Target, a C2 domain-containing protein from Poales (possibly just one domain of it): MAQCNLGVEVVGAHDLMPKDRHGSACVCVELQFDGQKFRTSVKEKDLNPVWNEHFYFAISDLSDLPNMHLEACIYNVNKELHTRSFLGKVRIIGTSFVPRSEAVMMHYPLEKRGWFSRVKGELGMKVFLTDDP

Starting design, a 78-residue minibinder: DEEERFQRFAVRVANAAGRRAARMPPAARAEVADAFYEVNGIDDPNLAVDVLDIHYTRETLAEFLRRFAEILRRHGIQ

Predicted structure:
């Protein structure tokens, strides 16, 4: 009967691949789970950003967790052009979610989304089930 | 619109080519990757690349496909 949320702390990223020839990227993380979407703040010109931002998703059907996943995408943001470009993603299957008391910060290798794509680095997140935000 | 539809089509083609390349011998895979990057003007190996961020033209897509077919032929694939 417990109401349950998915808590995500986006801690930081490490060793991101630059997007421009000046060796930089202005980065944010977009999280998606169960039809819900959140974004971190943008960290300007930082290939090793630190966010320490918390987000909480409602879980519509706890019994369906095995068919759910959290997706975190890192984007380079260009404010002048109002565009974004992809720097990598992490997909975490719902069967791996643990209670808050058991959760630890993990470093997830960033994955590309196409064979010709090229990305690097890791995303640090703490992911947990919780009764309250 | 017509340009957005073309870009989506080009991405589907690139992804299909990538899935095909993943199953090729290592030398052929390397040639396909080199062709893709060269045709699309990607010359700095230290920069991030994503297939959805590339702007495709009919000319670059056609040239990539021509090179892909030639690579298949030279390696006796298919």
């Amino acid at each position: 009967m417990a109401q349950c949320n998915l808590g995500v702390e986006v801690v930081g990223a490490h060793d991101l691949m630059p997007k421009d020839r000046h060796g930089s990227a202005c980065v944010c993380v977009e999280l998606q789970f169960d039809g819900q979407k959140f974004r971190t703040s943008v960290k300007e010109k930082d290939l090793n950003p630190v966010w320490n931002e918390h987000f909480y998703f409602a879980i519509s059907d706890l019994s369906d967790l095995p068919n759910m996943h959290l997706e975190a995408c890192i984007y380079n943001v260009n404010k002048e052009l109002h565009t974004r470009s992809f720097l990598g993603k992490v997909r975490i299957i719902g069967t791996s979610f643990v209670p808050r008391s058991e959760a630890v910060m993990m470093h997830y290798p960033l994955e590309k989304r196409g064979w010709f794509s090229r990305v690097k680095g890791e995303l640090g997140m703490k992911v947990f089930l919780t009764d309250d935000p | 619109d017509e340009e957005e539809r073309f870009q989506r089509f080009a991405v589907r083609v690139a992804n299909a080519a990538g899935r095909r390349a993943a199953r090729m011998p290592p030398a052929a895979r390397a040639e396909v990757a080199d062709a893709f990057y060269e045709v699309n003007g990607i010359d700095d190996p230290n920069l991030a690349v994503d297939v959805l961020d590339i702007h495709y033209t009919r000319e670059t897509l056609a040239e990539f496909l021509r090179r892909f077919a030639e690579i298949l032929r030279r390696h006796g694939i298919q």

The site comprised two target loops, M17–D20 and R113–V119, and the strand segment R84–L87. The binder's helices surrounded the target's W115 and F116, while a binder loop, D44–D53, ran along the site making backbone hydrogen bonds and salt bridges. Every structure here was computed, and every gain, loss or tie is an estimate rather than a measurement.

The first mutant, Y37→F, D50→S and F64→N, was predicted to be strongly deleterious and gave no reliable binding pose. Y37 had hydrogen-bonded to the backbone of the target's F116, D50 had formed a salt bridge with the target's R113, and F64 had rested against F116. A hydroxyl, a charge and an aromatic ring were removed together, so their costs could not be separated.

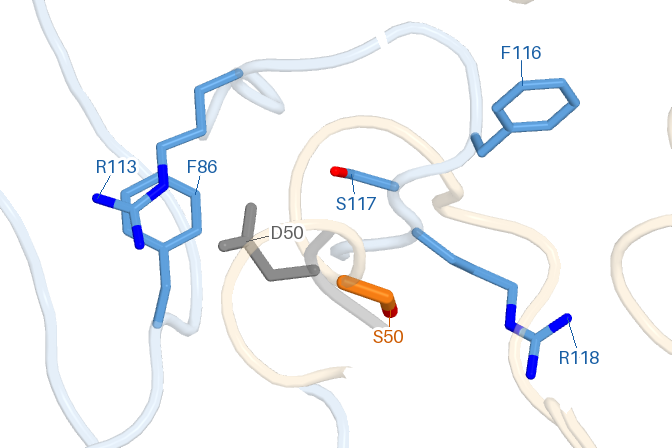
D50→S overlaid on the starting pose, with the old side chain gray, the new one orange, and target residues including F86, R113 and S117 blue. Dashes in these pictures mark polar contacts in a single prediction; some don't hold up in repeat predictions, and the text doesn't count them.

G18→A, L47→R and V49→Q made the binder far less likely to bind, by the model, which could not place it with confidence. Binder G18 had grazed the target's W115 and F116, L47 had lain against its P18 and D20, and V49 had paired backbones with its R118. Crowding at position 18 or new polar groups in the loop may have been responsible.

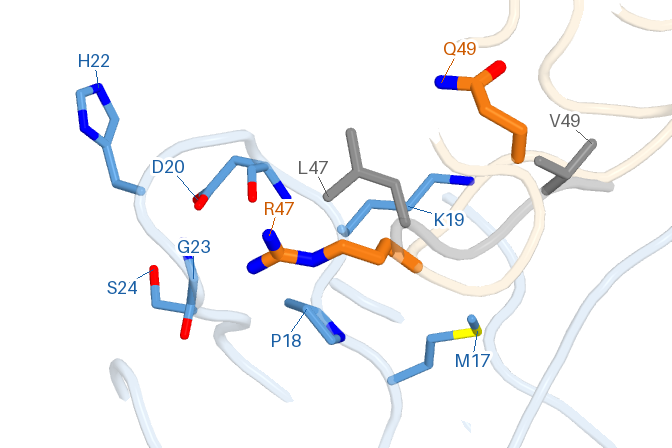
L47→R and V49→Q overlaid on the starting pose, beside target P18, K19 and D20.

D50→F alone was predicted to be highly deleterious, leaving no dependable pose. Besides pairing with the target's R113, the aspartate had hydrogen-bonded to S117 and touched F86. Phenylalanine can make neither polar interaction and is much bulkier, which suggested that this spot suits a compact acid despite its aromatic neighbor.

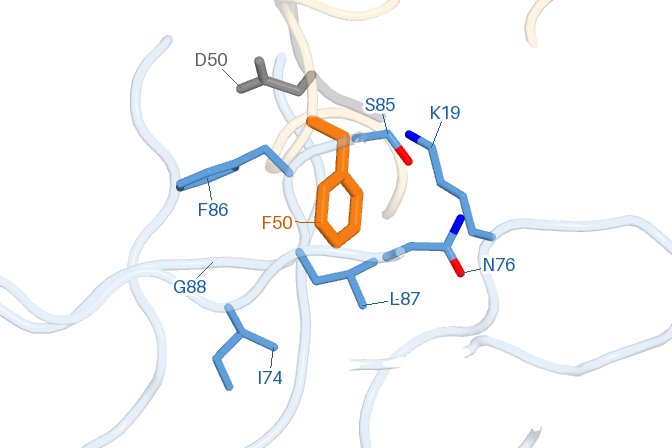
D50→F overlaid on the starting pose, near target S85, F86 and L87.

Combining A22→F, P45→E and A48→M gave a mutant much less likely to bind, by the model, with its placement uncertain. A22 had only brushed the target's W115. The backbone of P45 had bonded to the target's R118, and A48 had sat against M17 while bonding through its backbone to P18 and K19. Added bulk or the loss of proline's rigidity could have upset this close fit.

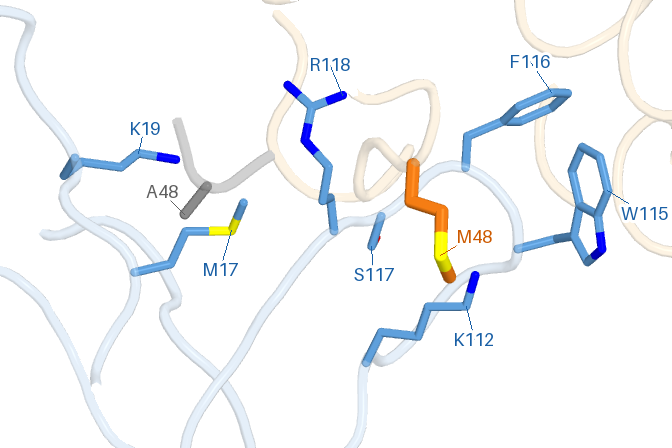
A48→M overlaid on the starting pose, with target M17, K19 and R118.

A22→L by itself was also predicted to be severely deleterious, and no convincing complex emerged. The alanine's light contact with the target's W115 evidently did not mean there was space to fill. A larger side chain on this first helix may crowd the tryptophan or the binder's own fold.

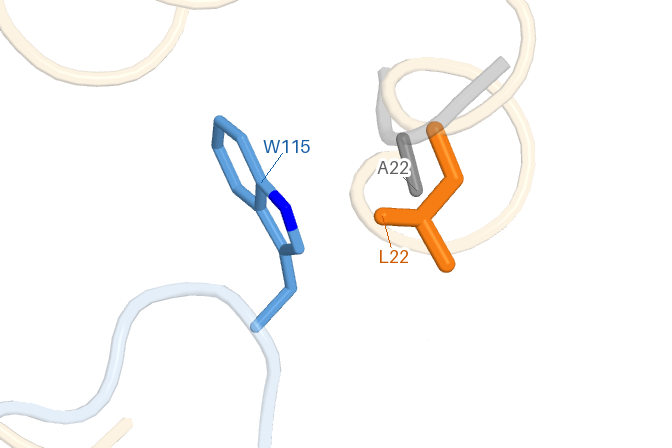
A22→L overlaid on the starting pose, next to target W115.

For A22→M, D44→E and D50→Q, the prediction was strongly deleterious, again without a trustworthy pose. The mutant enlarged position 22 beside the target's W115 and neutralized the acid facing R113, altering two positions already sensitive to single mutations. Any effect on D44's backbone bond to the target's R118 could not be distinguished.

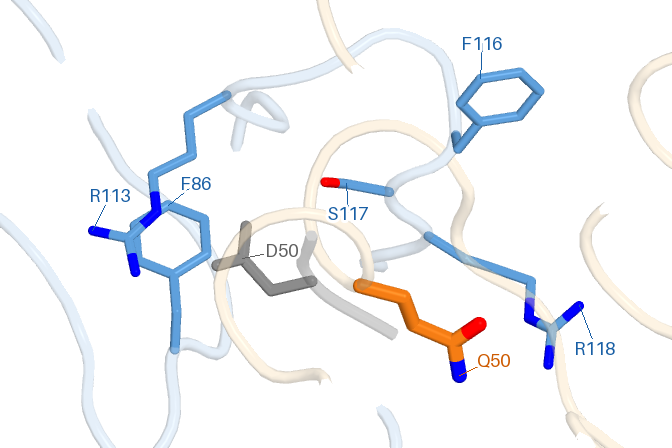
D50→Q overlaid on the starting pose, among target F86, R113 and S117.

With F64→M, the binder was far less likely to bind, by the model, and its pose was unresolved. F64 had reached from the third helix to the target's F116. Methionine is still hydrophobic, so the flat, rigid ring probably mattered, either for that contact or for holding the helices together.

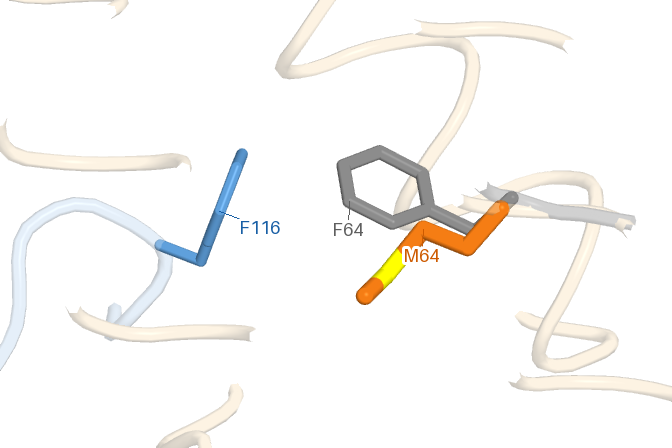
F64→M overlaid on the starting pose, beside target F116.

A14→L, F36→K and L52→F together were predicted to be very deleterious and yielded no credible pose. A14 had been at the fringe of the target's F116, F36 firmly against it, and L52 against the target's R113. Putting a charge into the hydrophobic lining around F116 was a plausible cause, though the two enlargements may have contributed.

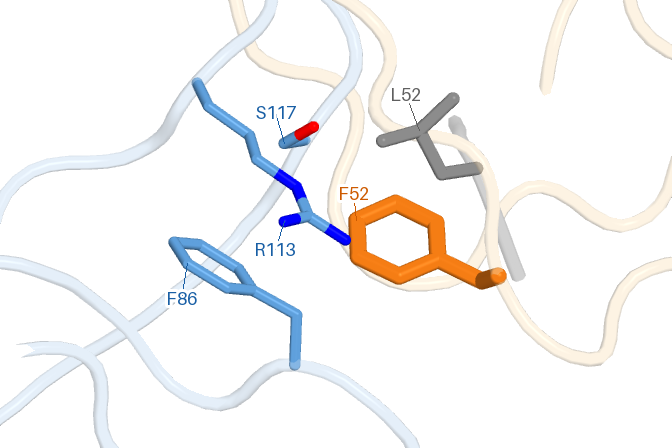
L52→F overlaid on the starting pose, with target F86, R113 and S117.

V32→M was predicted to be beneficial, and this mutant became the current lead. The contacts did not explain the gain: the methionine touched the target's F116 more lightly than valine had, and binder A17 lost its contact with that ring. Methionine generally suits helices better than valine does, which may have helped the second helix.

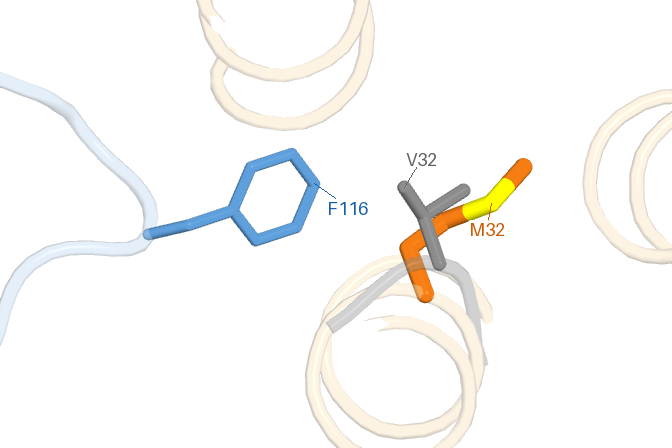
V32→M beside target F116.

Against the current lead, P45→W, L47→R and D53→M were predicted to be strongly deleterious, with no well-defined pose. The backbones of P45 and L47 had bonded to the target's R118, while D53 had touched S85 and hydrogen-bonded to the backbone of F86. The mutations made the binding loop bulkier and less acidic, probably a poor match for a site rich in basic residues.

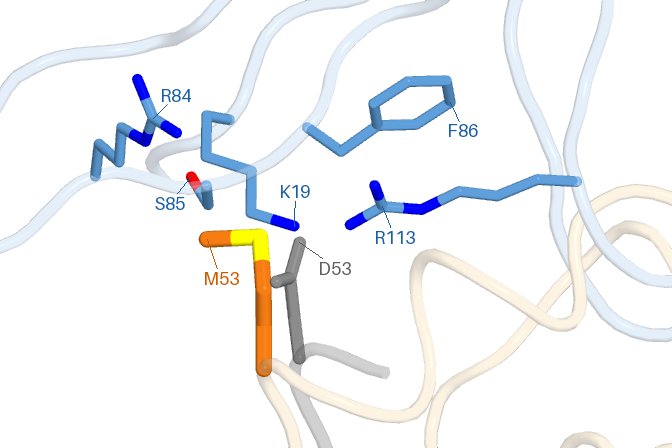
D53→M overlaid on the current lead's pose, near target K19, S85, F86 and R113.

L52→I left the binder much less likely to bind, by the model. Isoleucine still touched the target's R113, but contacts shifted elsewhere. Y37 lost its hydrogen bond to the target's F116, D44 its bond to R118, and A33 its contact with W115. Binder A17 regained F116, and D34 and Y37 picked up R118, without making up the difference. Isoleucine branches close to the backbone, which may have reshaped the loop.

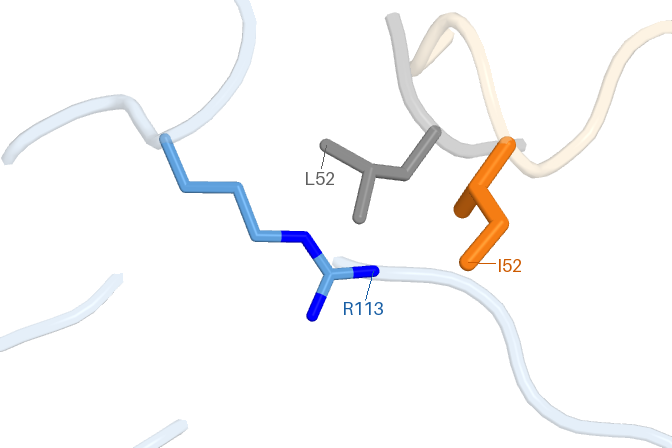
L52→I beside target R113.

A33→I, N46→M and D53→H were together predicted to be highly deleterious, and the model settled on no clear pose. A33 had lain against the target's W115, and N46 had skimmed M17 and P18. Losing the aspartate that bonded to the target's F86 backbone, or placing a branched residue against W115, could each have hurt.

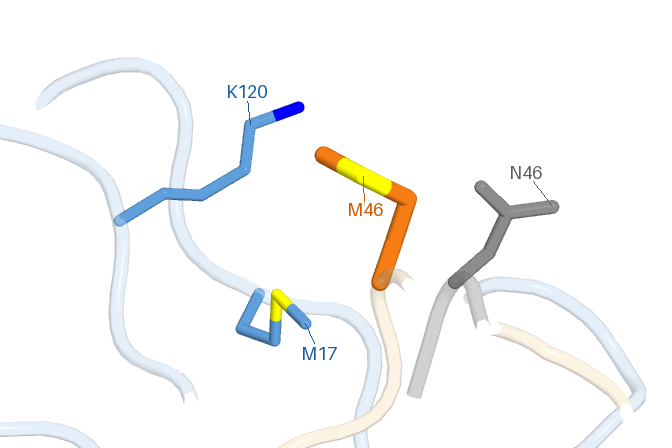
N46→M with target M17 and K120.

A14→V made the binder more likely to bind, by the model, and joined M32 in the current lead. Alanine had scarcely reached the target's F116, whereas valine made full contact with it. The modest increase in hydrophobic bulk appeared to fill a gap beside the ring.

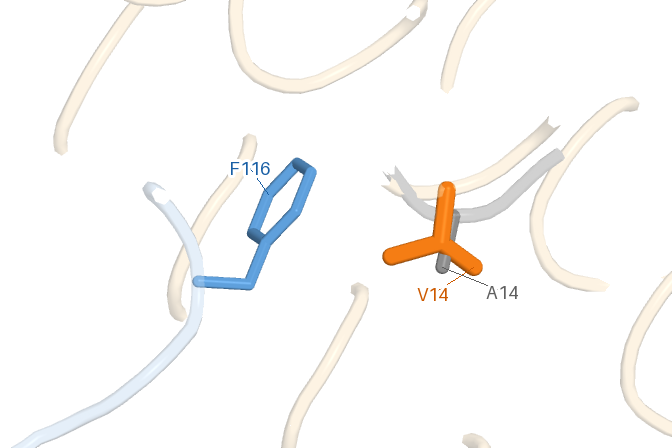
A14→V next to target F116.

L52→E was predicted to be neutral, so the current lead kept leucine. Glutamate retained the contact with the target's R113 and added a salt bridge, whose value may have been offset by the cost of shedding water. Like leucine and unlike isoleucine, it has no branch at its first side-chain carbon, consistent with shape mattering here.

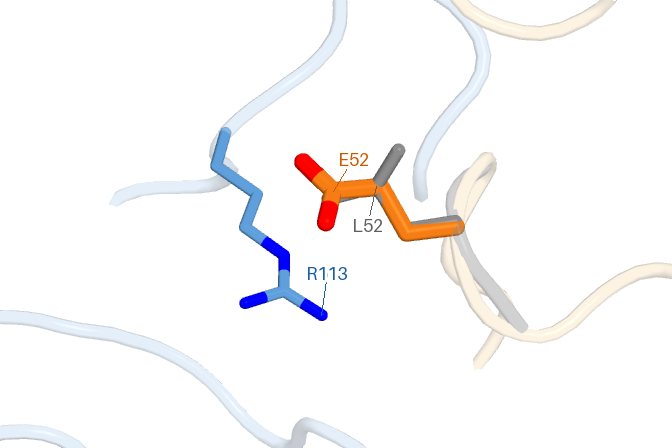
L52→E with target R113.

The reversion M32→V, combined with A33→E and L52→G, was predicted to be deleterious. V32 pressed on the target's F116 again, position 33 moved its contact from W115 to F116, and glycine gave up the contact with R113. Undoing an earlier gain probably contributed, as may an acid beside the aromatic rings and a looser loop.

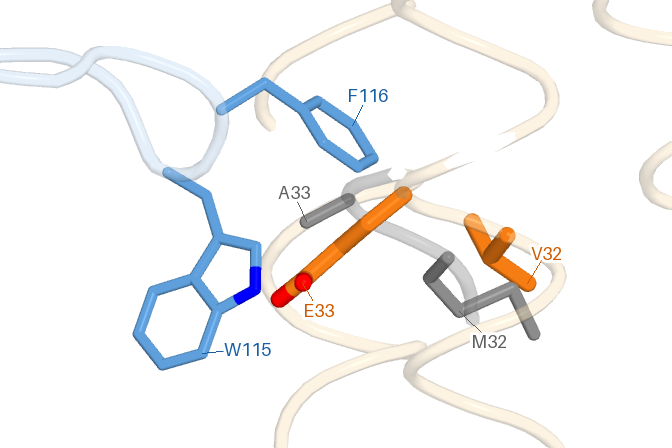
A33→E and M32→V beside target W115 and F116.

R12→E, A33→Q and L47→M gave a mutant more likely to bind, by the model, and all three entered the current lead. Position 12 had no lasting target contact before or after, and Q33 lay against the target's W115 as alanine had. M47 kept the contact with the target's K19 and the backbone bond to R118 but released P18 and D20. A more negative binder might suit this basic site, but the contacts offered no clear explanation, and no mutation could be credited individually.

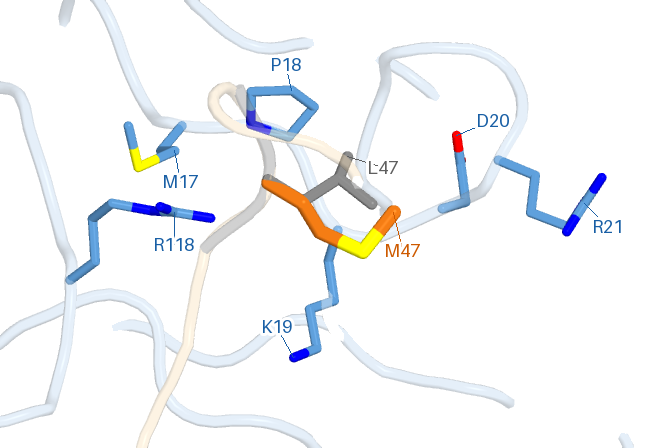
L47→M among target P18, K19, D20 and R118.

That mutant was the best design overall. It carried R12→E, A14→V, V32→M, A33→Q and L47→M, had a confidently modelled interface, and was far more likely to bind than the starting design, by the model.

Final design: DEEERFQRFAVEVVNAAGRRAARMPPAARAEMQDAFYEVNGIDDPNMAVDVLDIHYTRETLAEFLRRFAEILRRHGIQ

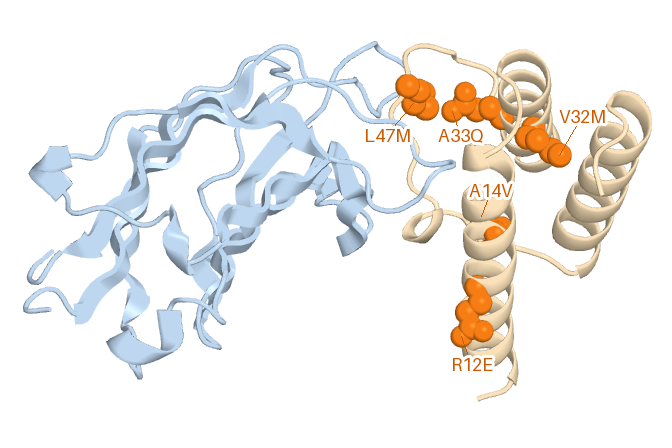
The whole final complex, with the target pale blue, the binder pale orange and the side chains that differ from the start as orange spheres.

The predictions favored a close-fitting enclosure for the target's two exposed aromatic rings. Around F116, that meant the binder's hydrophobic V14, M32, F36, V51 and F64, with Y37 bonding to the target backbone. Against W115, it meant small A21 and A22 alongside the longer R29 and Q33. In the binder loop, the backbones of D44, M47, A48, V49 and V51 bonded to the target's P18, K19, S117 and R118. The acids D50 and D53 paired with the target's R113, with leucine or glutamate beside them at position 52.

The clearest things to avoid, each predicted to be costly on its own, were leucine at binder position 22, phenylalanine in place of D50, isoleucine at 52 and methionine in place of F64. Replacing D53 or putting arginine at 47 also looked unfavorable, but only in combination with other mutations. The predicted gains from single mutations both came from modest hydrophobic changes around the target's F116, with the polar contacts of the binder loop largely preserved.